Mutating a nanobody against Roseomonas marmotae Cas2

The starting design is a nanobody modelled on the helices, strands and loops of the CRISPR-associated endonuclease Cas2 from Roseomonas marmotae.

Target: MYVLITYDVEARRTRRFHKLLSRYLVQEQNSVFGGEMTNATLLRLHRELAKIARDDDRVFQVIAENRHNVAVSLLCKSDTNATLRNVAHDHHIKNNMVL

Starting design: QVKLEESGGGLVQAGGSLRLSCAASERTSSMQLMAWFRQAPGAEREFVAVISIQVGLTYYADSVKGRFTISRDNAKVTVYLQMNNLKREDTAVYFCAVSKQITYSSRPSRYDYWGQGTQVTVSS

Modelled complex:
Amino acid sequence: MYVLITYDVEARRTRRFHKLLSRYLVQEQNSVFGGEMTNATLLRLHRELAKIARDDDRVFQVIAENRHNVAVSLLCKSDTNATLRNVAHDHHIKNNMVL
Amino acid sequence: QVKLEESGGGLVQAGGSLRLSCAASERTSSMQLMAWFRQAPGAEREFVAVISIQVGLTYYADSVKGRFTISRDNAKVTVYLQMNNLKREDTAVYFCAVSKQITYSSRPSRYDYWGQGTQVTVSS
């Protein structure tokens, strides 16, 4: 399945979340991580997140059970004055995402 | 929006058992946690138990550990609370709640959707 996790936590605590999520997922942007994993691996990640999270932290998760139903793309400019372009990478294992 | 319907409440003698159900009107991808809270007359709403819908990780209030079990169905639209060895202090209105975030909390303010509640009364 494909998993996207984003977090909004105190700036001084973002390093712990970044370090943890980097072990399981690909960093797409600051505080945005995505990638494929099994439900068993996701359970392990949730247990570790519970150890570092405070109950006022905001952590969102999006799941796509069927990876081939997901299109992931980056919208980028070649420079400030260029048009916004879709840089689509639709790999079965890892993709960059804009959500 | 998610509509939550609790059922299974009632009157039971101390030492007895009840099973509560909370059914969501539809499964949405934003439903991350489902929890039970309870409120006795004149008291604040109290955390009972929570389950992660996706992975089934559970947490319990100390007052119910070993007596209550939270679970979910395979379709992940219904959550159950099995309550065993009921005590008079378990008498309350039981509420189902849903959070959009995977960060569990014992605070009611962290939950986004609420049911209407079901009465549980434990008599001697």

Numbering is sequential along each chain, not by an antibody scheme. In the binder's CDR2, Val55 and Leu57 rest on a target helix around Leu43 and His46. In CDR1, Gln32 hydrogen-bonds to target Gln61. In CDR3, Ile102 pairs its backbone with that of target strand residue Val59, while Thr103, Ser105, Arg107 and Arg110 meet the target's acidic loop, Asp55 to Asp57. All structures are predicted, and every effect comes from comparing computed interfaces, not from measurement.

1. The mutation p.Ser52Gly gives a far poorer predicted binder than the start, which stays the current lead. Binder Ser52 only grazes target His46, yet the variant cannot be placed reliably. The contacts do not explain this, though glycine may make CDR2 too flexible.

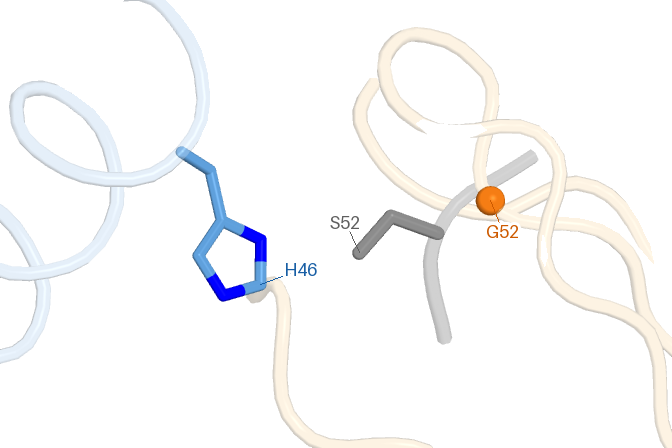
The p.Ser52Gly site with target His46, showing the old side chain in gray, the new in orange and the target in blue. Here and below, any dashes link polar atoms that lie close in one sampled model; a bond that most other predictions lack is treated as absent in the text.

2. Together, p.Leu33Thr + p.Gln101Ser + p.Ser106Arg are predicted to strengthen binding, and all are carried forward. Binder Ser101 lies against target Arg58 as glutamine did, and adds a hydrogen bond to the target Val59 backbone. Binder position 106, previously unengaged, now bonds through its backbone to target Asp55, while position 33 has no lasting contact either way. Elsewhere, binder Asp112 gains a salt bridge to target Arg58, binder Thr103 trades its bond to target Asp57 for packing against Ala53 and Val59, and binder Gln54 loses a backbone bond to target Asn39. No single mutation can be credited.

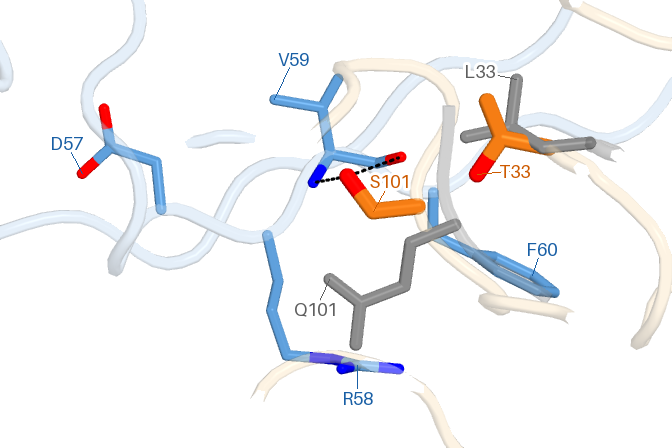
The p.Gln101Ser and p.Leu33Thr sites with target Asp57, Arg58, Val59 and Phe60.

3. The predicted effect of p.Tyr104Phe is positive, making this the current lead. Tyrosine only brushes target Asp55, and phenylalanine does the same to target Arg54 and Asp55, so the contacts leave the benefit of removing the hydroxyl unexplained.

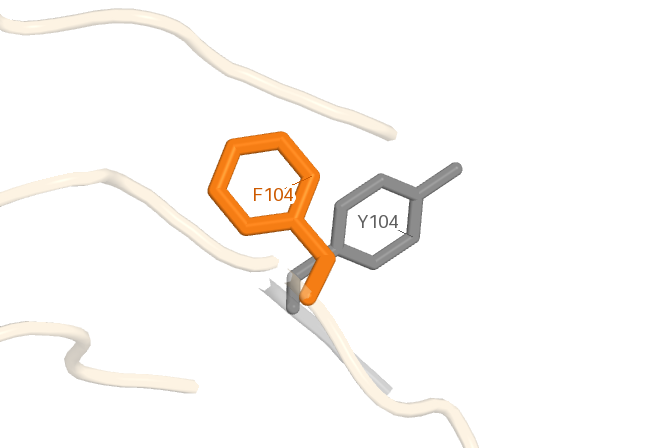
The p.Tyr104Phe site, with no target residue near enough to draw.

4. With p.Asp112Glu, predicted binding is about the same, and the lead keeps aspartate. Both acids form a salt bridge with target Arg58, which suggests that this pairing tolerates a slightly longer side chain.

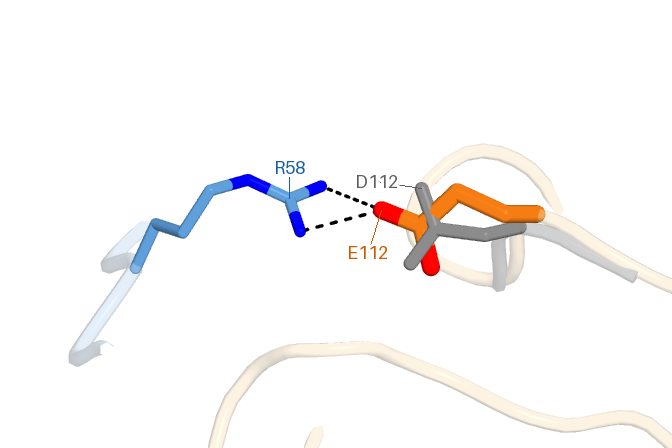
The p.Asp112Glu site with target Arg58.

5. The variant p.Ser101Arg + p.Phe104Trp + p.Arg107Asn is expected to be a much weaker binder and is dropped. No dependable complex emerges. The step removes the serine that bonds to the target Val59 backbone and the arginine that pairs with target Asp56, and it enlarges binder residue 104. Any of these could be responsible.

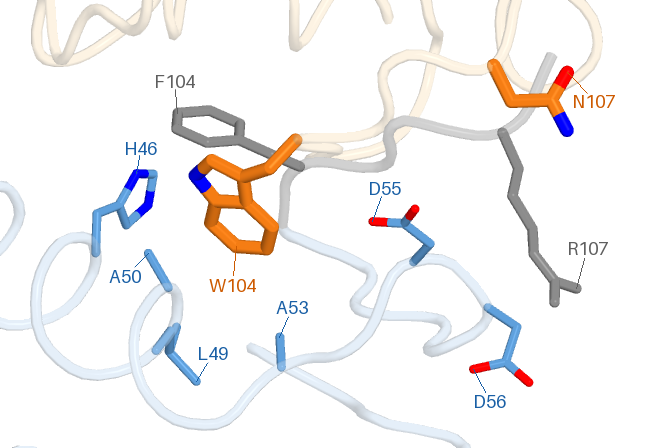
The p.Phe104Trp and p.Arg107Asn sites with target His46, Leu49, Ala50, Ala53, Asp55 and Asp56.

6. The combination p.Leu57Phe + p.Thr103His + p.Arg110Lys is far inferior by the score, and its placement is uncertain. In the lead, binder Leu57 lies along the target helix, Thr103 meets target Ala53 and Val59, and Arg110 pairs with target Asp56. The new rings may crowd their sites, or lysine may replace arginine poorly, but the effects cannot be separated.

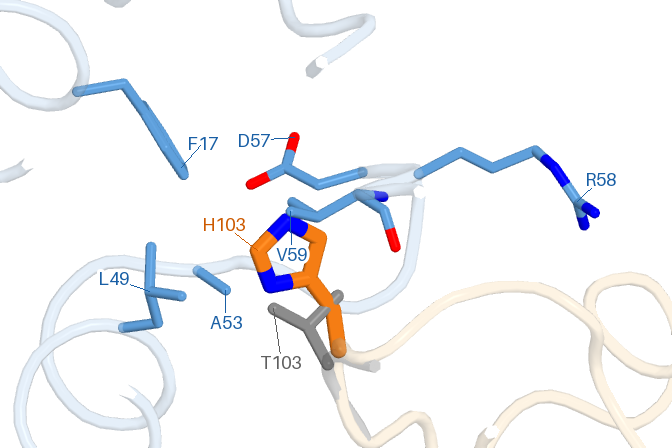
The p.Thr103His mutation laid onto the earlier pose, with target Phe17, Leu49, Ala53 and Asp57 to Val59.

7. The mutation p.Ser105Arg is predicted to weaken binding greatly and is not kept. Binder Ser105 sits against target Asp55 and bonds to its backbone, whereas the arginine variant has no trustworthy pose. Although a positive charge seems suited to an acidic loop, a small polar side chain probably fits this spot better.

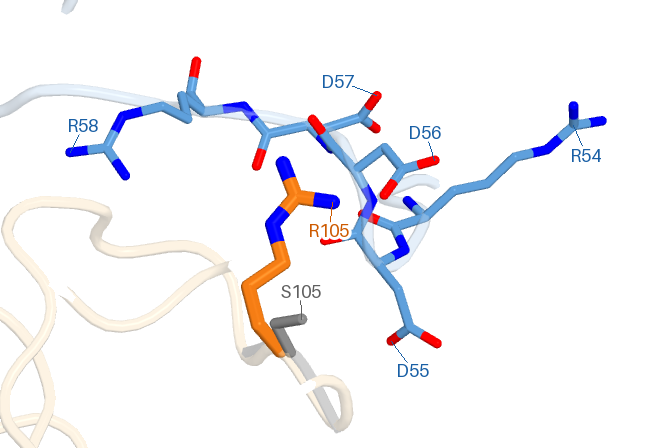
The p.Ser105Arg mutation laid onto the earlier pose, with target Arg54 to Arg58.

8. The predicted effect of p.Phe104Leu is roughly neutral, so phenylalanine stays. Both side chains merely skim the target loop. Binder Thr103 exchanges its packing for a bond to the target Asp57 backbone, and binder Gln32 gains a bond to target Gln61, so gains and losses may cancel.

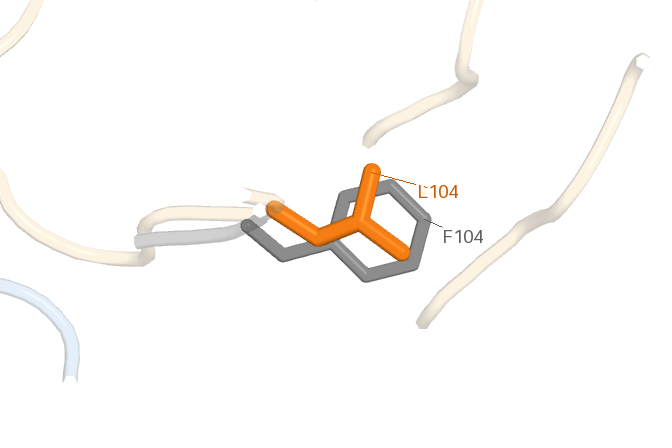
The p.Phe104Leu site, with no target residue near enough to draw.

9. The variant p.Ser99Gln is about level by the score, leaving the lead unchanged. Binder Ser99 has only a glancing contact with target Arg58, and glutamine makes none that persists. Binder Thr103 also reaches target Leu49, without evident net benefit.

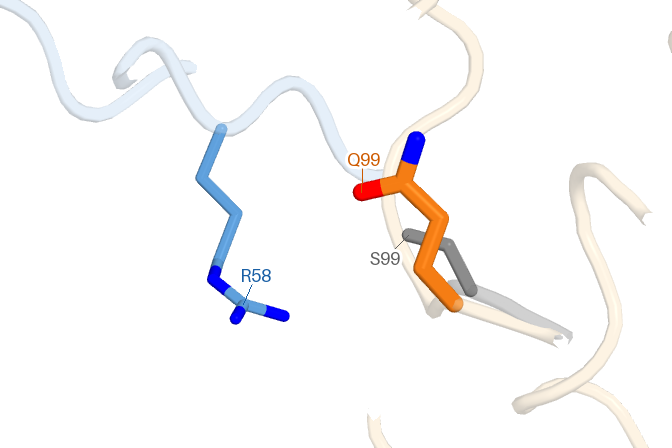
The p.Ser99Gln site with target Arg58.

10. With p.Arg110Tyr, the design is a far poorer predicted binder and is set aside. Binder Arg110 lies against target Asp56 in a salt bridge that neutral tyrosine cannot form. The variant finds no reliable position, plausibly because that pairing helps anchor CDR3.

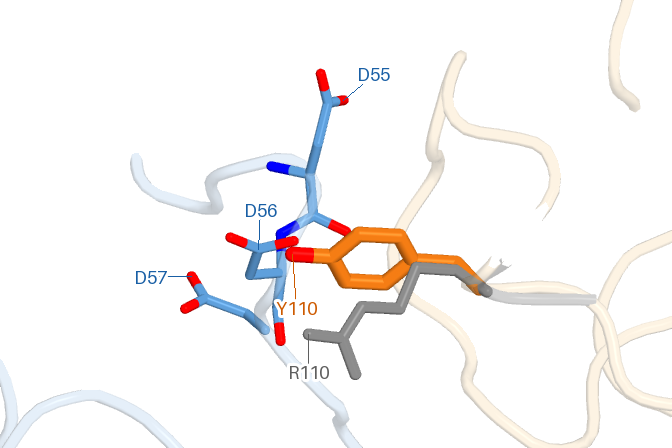
The p.Arg110Tyr mutation laid onto the earlier pose, with target Asp55, Asp56 and Asp57.

11. The predicted effect of p.Thr103Arg is strongly negative, and threonine stays. Binder Thr103 nestles against target Ala53 and Val59, while the variant yields no convincing complex. A long, charged side chain is probably a poor match for this small nonpolar site.

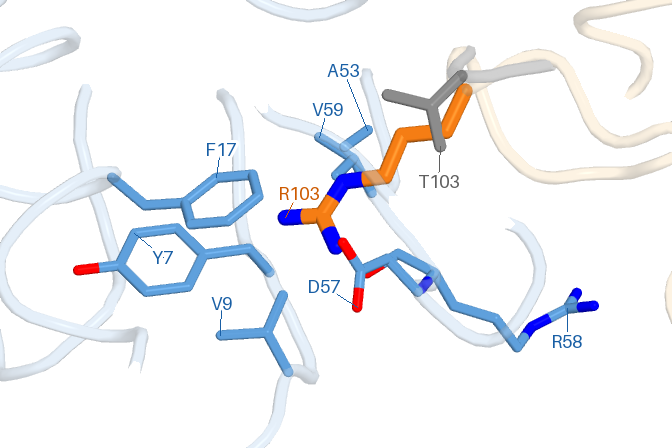
The p.Thr103Arg mutation laid onto the earlier pose, with target residues including Tyr7, Val9, Phe17, Ala53 and Val59.

12. The variant p.Ser101Thr is expected to be a much weaker binder than the lead. Threonine touches target Val59 but lacks serine's hydrogen bond to its backbone. Binder Thr103 loses its packing and binder Ser105 its bond to target Asp55, which suggests that the added methyl displaces CDR3. New contacts from binder Gln32 and Tyr59 do not compensate.

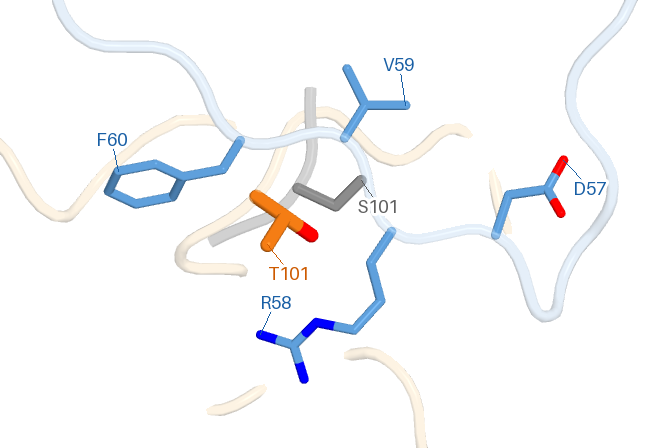
The p.Ser101Thr site with target Asp57 to Phe60.

13. The mutation p.Lys100Asn gives a better predicted binder, which becomes the current lead. Lysine only skirts target Arg58 to Phe60, whereas asparagine hydrogen-bonds to Arg58 and rests against Phe60. Removing a positive charge beside that arginine may also help. Binder Ser29, Ser101 and Thr103 gain packing against target Phe60, Arg58 and Leu49, respectively.

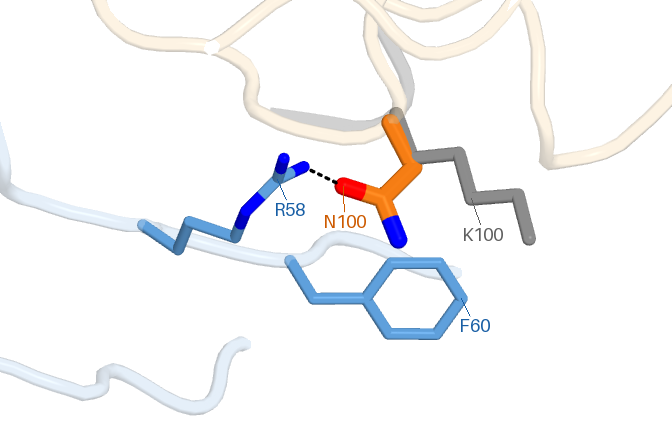
The p.Lys100Asn site with target Arg58 and Phe60.

14. The mutation p.Ser101Ala is predicted to weaken binding sharply and is discarded. Alanine still touches target Arg58, but the bond to the target Val59 backbone disappears, along with some packing by binder Ser29 and Thr103. Since alanine is smaller, the missing hydroxyl is a likelier cause than crowding.

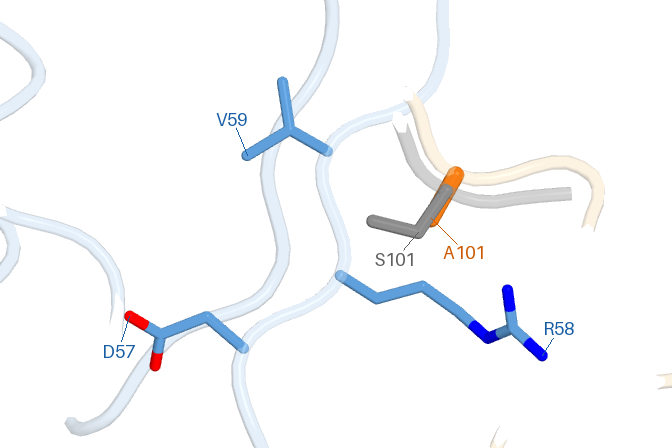
The p.Ser101Ala site with target Asp57, Arg58 and Val59.

15. With p.Ser101Glu, the design is far inferior by the score, so serine remains. Glutamate gains a salt bridge to target Arg58 but forfeits the bond to target Val59. Binder Asn100 also loses its hold on target Arg58 and Phe60. The charge pair seems worth less than the arrangement it disrupts.

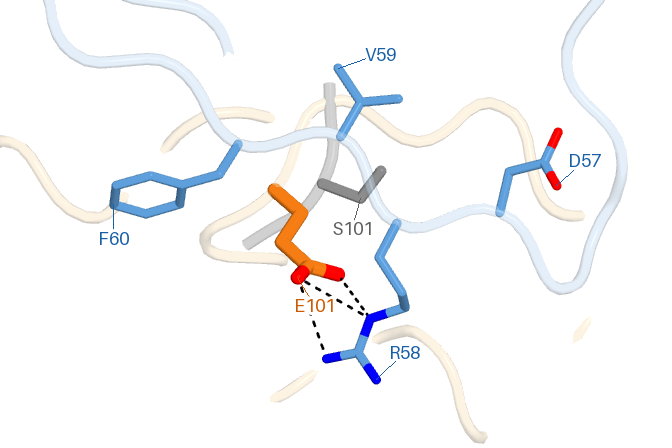
The p.Ser101Glu site with target Asp57 to Phe60.

16. The variant p.Thr103Leu is a much poorer predicted binder and is not retained. Leucine keeps threonine's contacts with target Leu49, Ala53 and Val59 and extends to Asp57 and Arg58. However, binder Ser105 and Arg106 lose their hydrogen bonds to target Asp55. Despite gains elsewhere, the extra bulk may lever this stretch off the acidic loop.

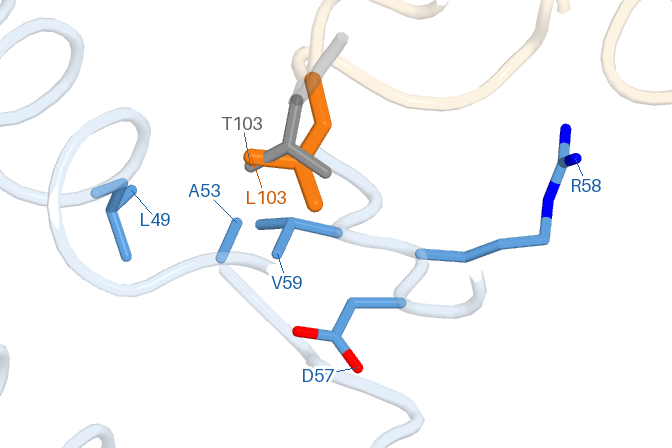
The p.Thr103Leu site with target Leu49, Ala53 and Asp57 to Val59.

17. For p.Phe104Ile, the predicted effect is strongly negative, and the lead stands. Both residues make only faint contact with target Arg54 and Asp55, so the interface offers no explanation. Because leucine is tolerated in step 8, branching next to the backbone may be what disturbs CDR3.

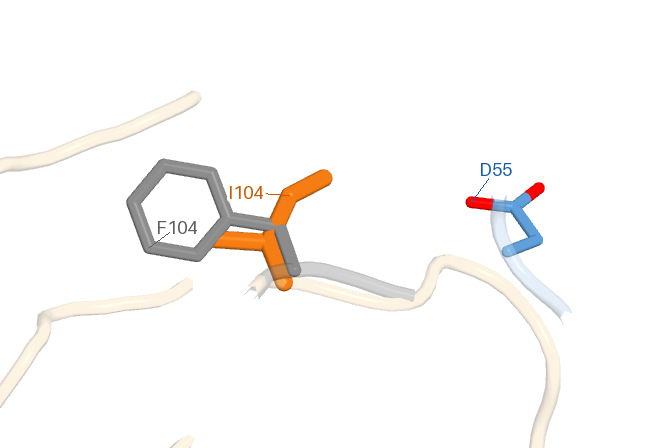
The p.Phe104Ile site with target Asp55.

18. The combination p.Ser99Asp + p.Asn100Phe + p.Ser105Asp is expected to be a far weaker binder, with no credible placement. Binder Phe100 cannot reproduce asparagine's side-chain hydrogen bonding near target Arg58, and binder Asp105 would bring a negative charge to target Asp55. Either may contribute, but none of the three mutations is tested alone.

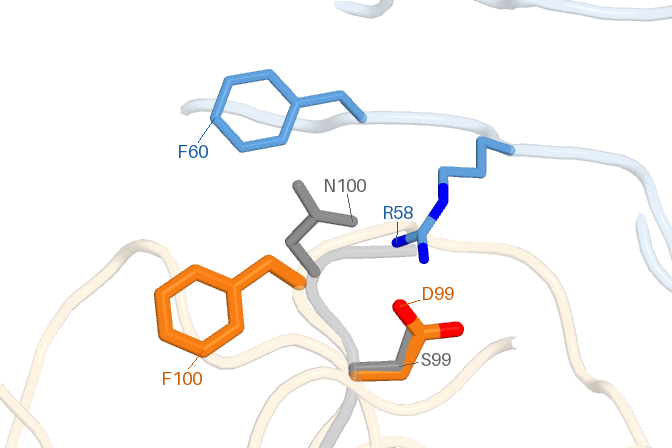
The p.Asn100Phe and p.Ser99Asp mutations laid onto the earlier pose, with target Arg58 and Phe60.

The best design overall is the lead from step 13, carrying p.Leu33Thr + p.Lys100Asn + p.Gln101Ser + p.Tyr104Phe + p.Ser106Arg. It is a far better predicted binder than the start, and its interface is modelled with confidence.

Final design: QVKLEESGGGLVQAGGSLRLSCAASERTSSMQTMAWFRQAPGAEREFVAVISIQVGLTYYADSVKGRFTISRDNAKVTVYLQMNNLKREDTAVYFCAVSNSITFSRRPSRYDYWGQGTQVTVSS

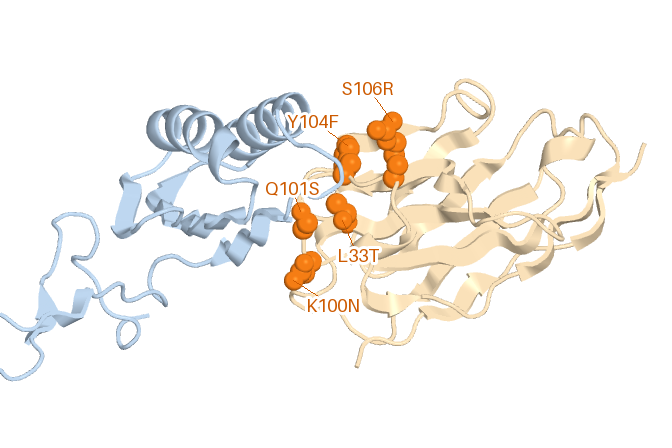
The whole final complex, with the target pale blue, the binder pale orange and side chains that differ from the start as orange spheres.

Against this target, the predictions favor a compact CDR3 fitted along the strand from Arg58 to Gln61. Binder Asn100 engages target Arg58 and Phe60, while binder Ser101 and Ile102 bond to the target Val59 backbone. Binder Thr103 suits the nonpolar patch of target Leu49, Ala53 and Val59. The target's acidic loop is met by the binder's small, polar Ser105 and by arginines at 106, 107 and 110, and either acid at binder 112 pairs with target Arg58. Binder 104 does best with phenylalanine or leucine, despite little contact. Outside CDR3, the binder's nonpolar Val55 and Leu57 cover the target helix and its Gln32 bonds to target Gln61, though none is varied alone.

The predictions argue against glycine at binder 52, alanine, threonine or glutamate at 101, larger residues at 103, isoleucine at 104, arginine at 105 and tyrosine at 110. They favor preserving the hydrogen bonds to the target's backbone over adding bulk or charge pairs at their expense.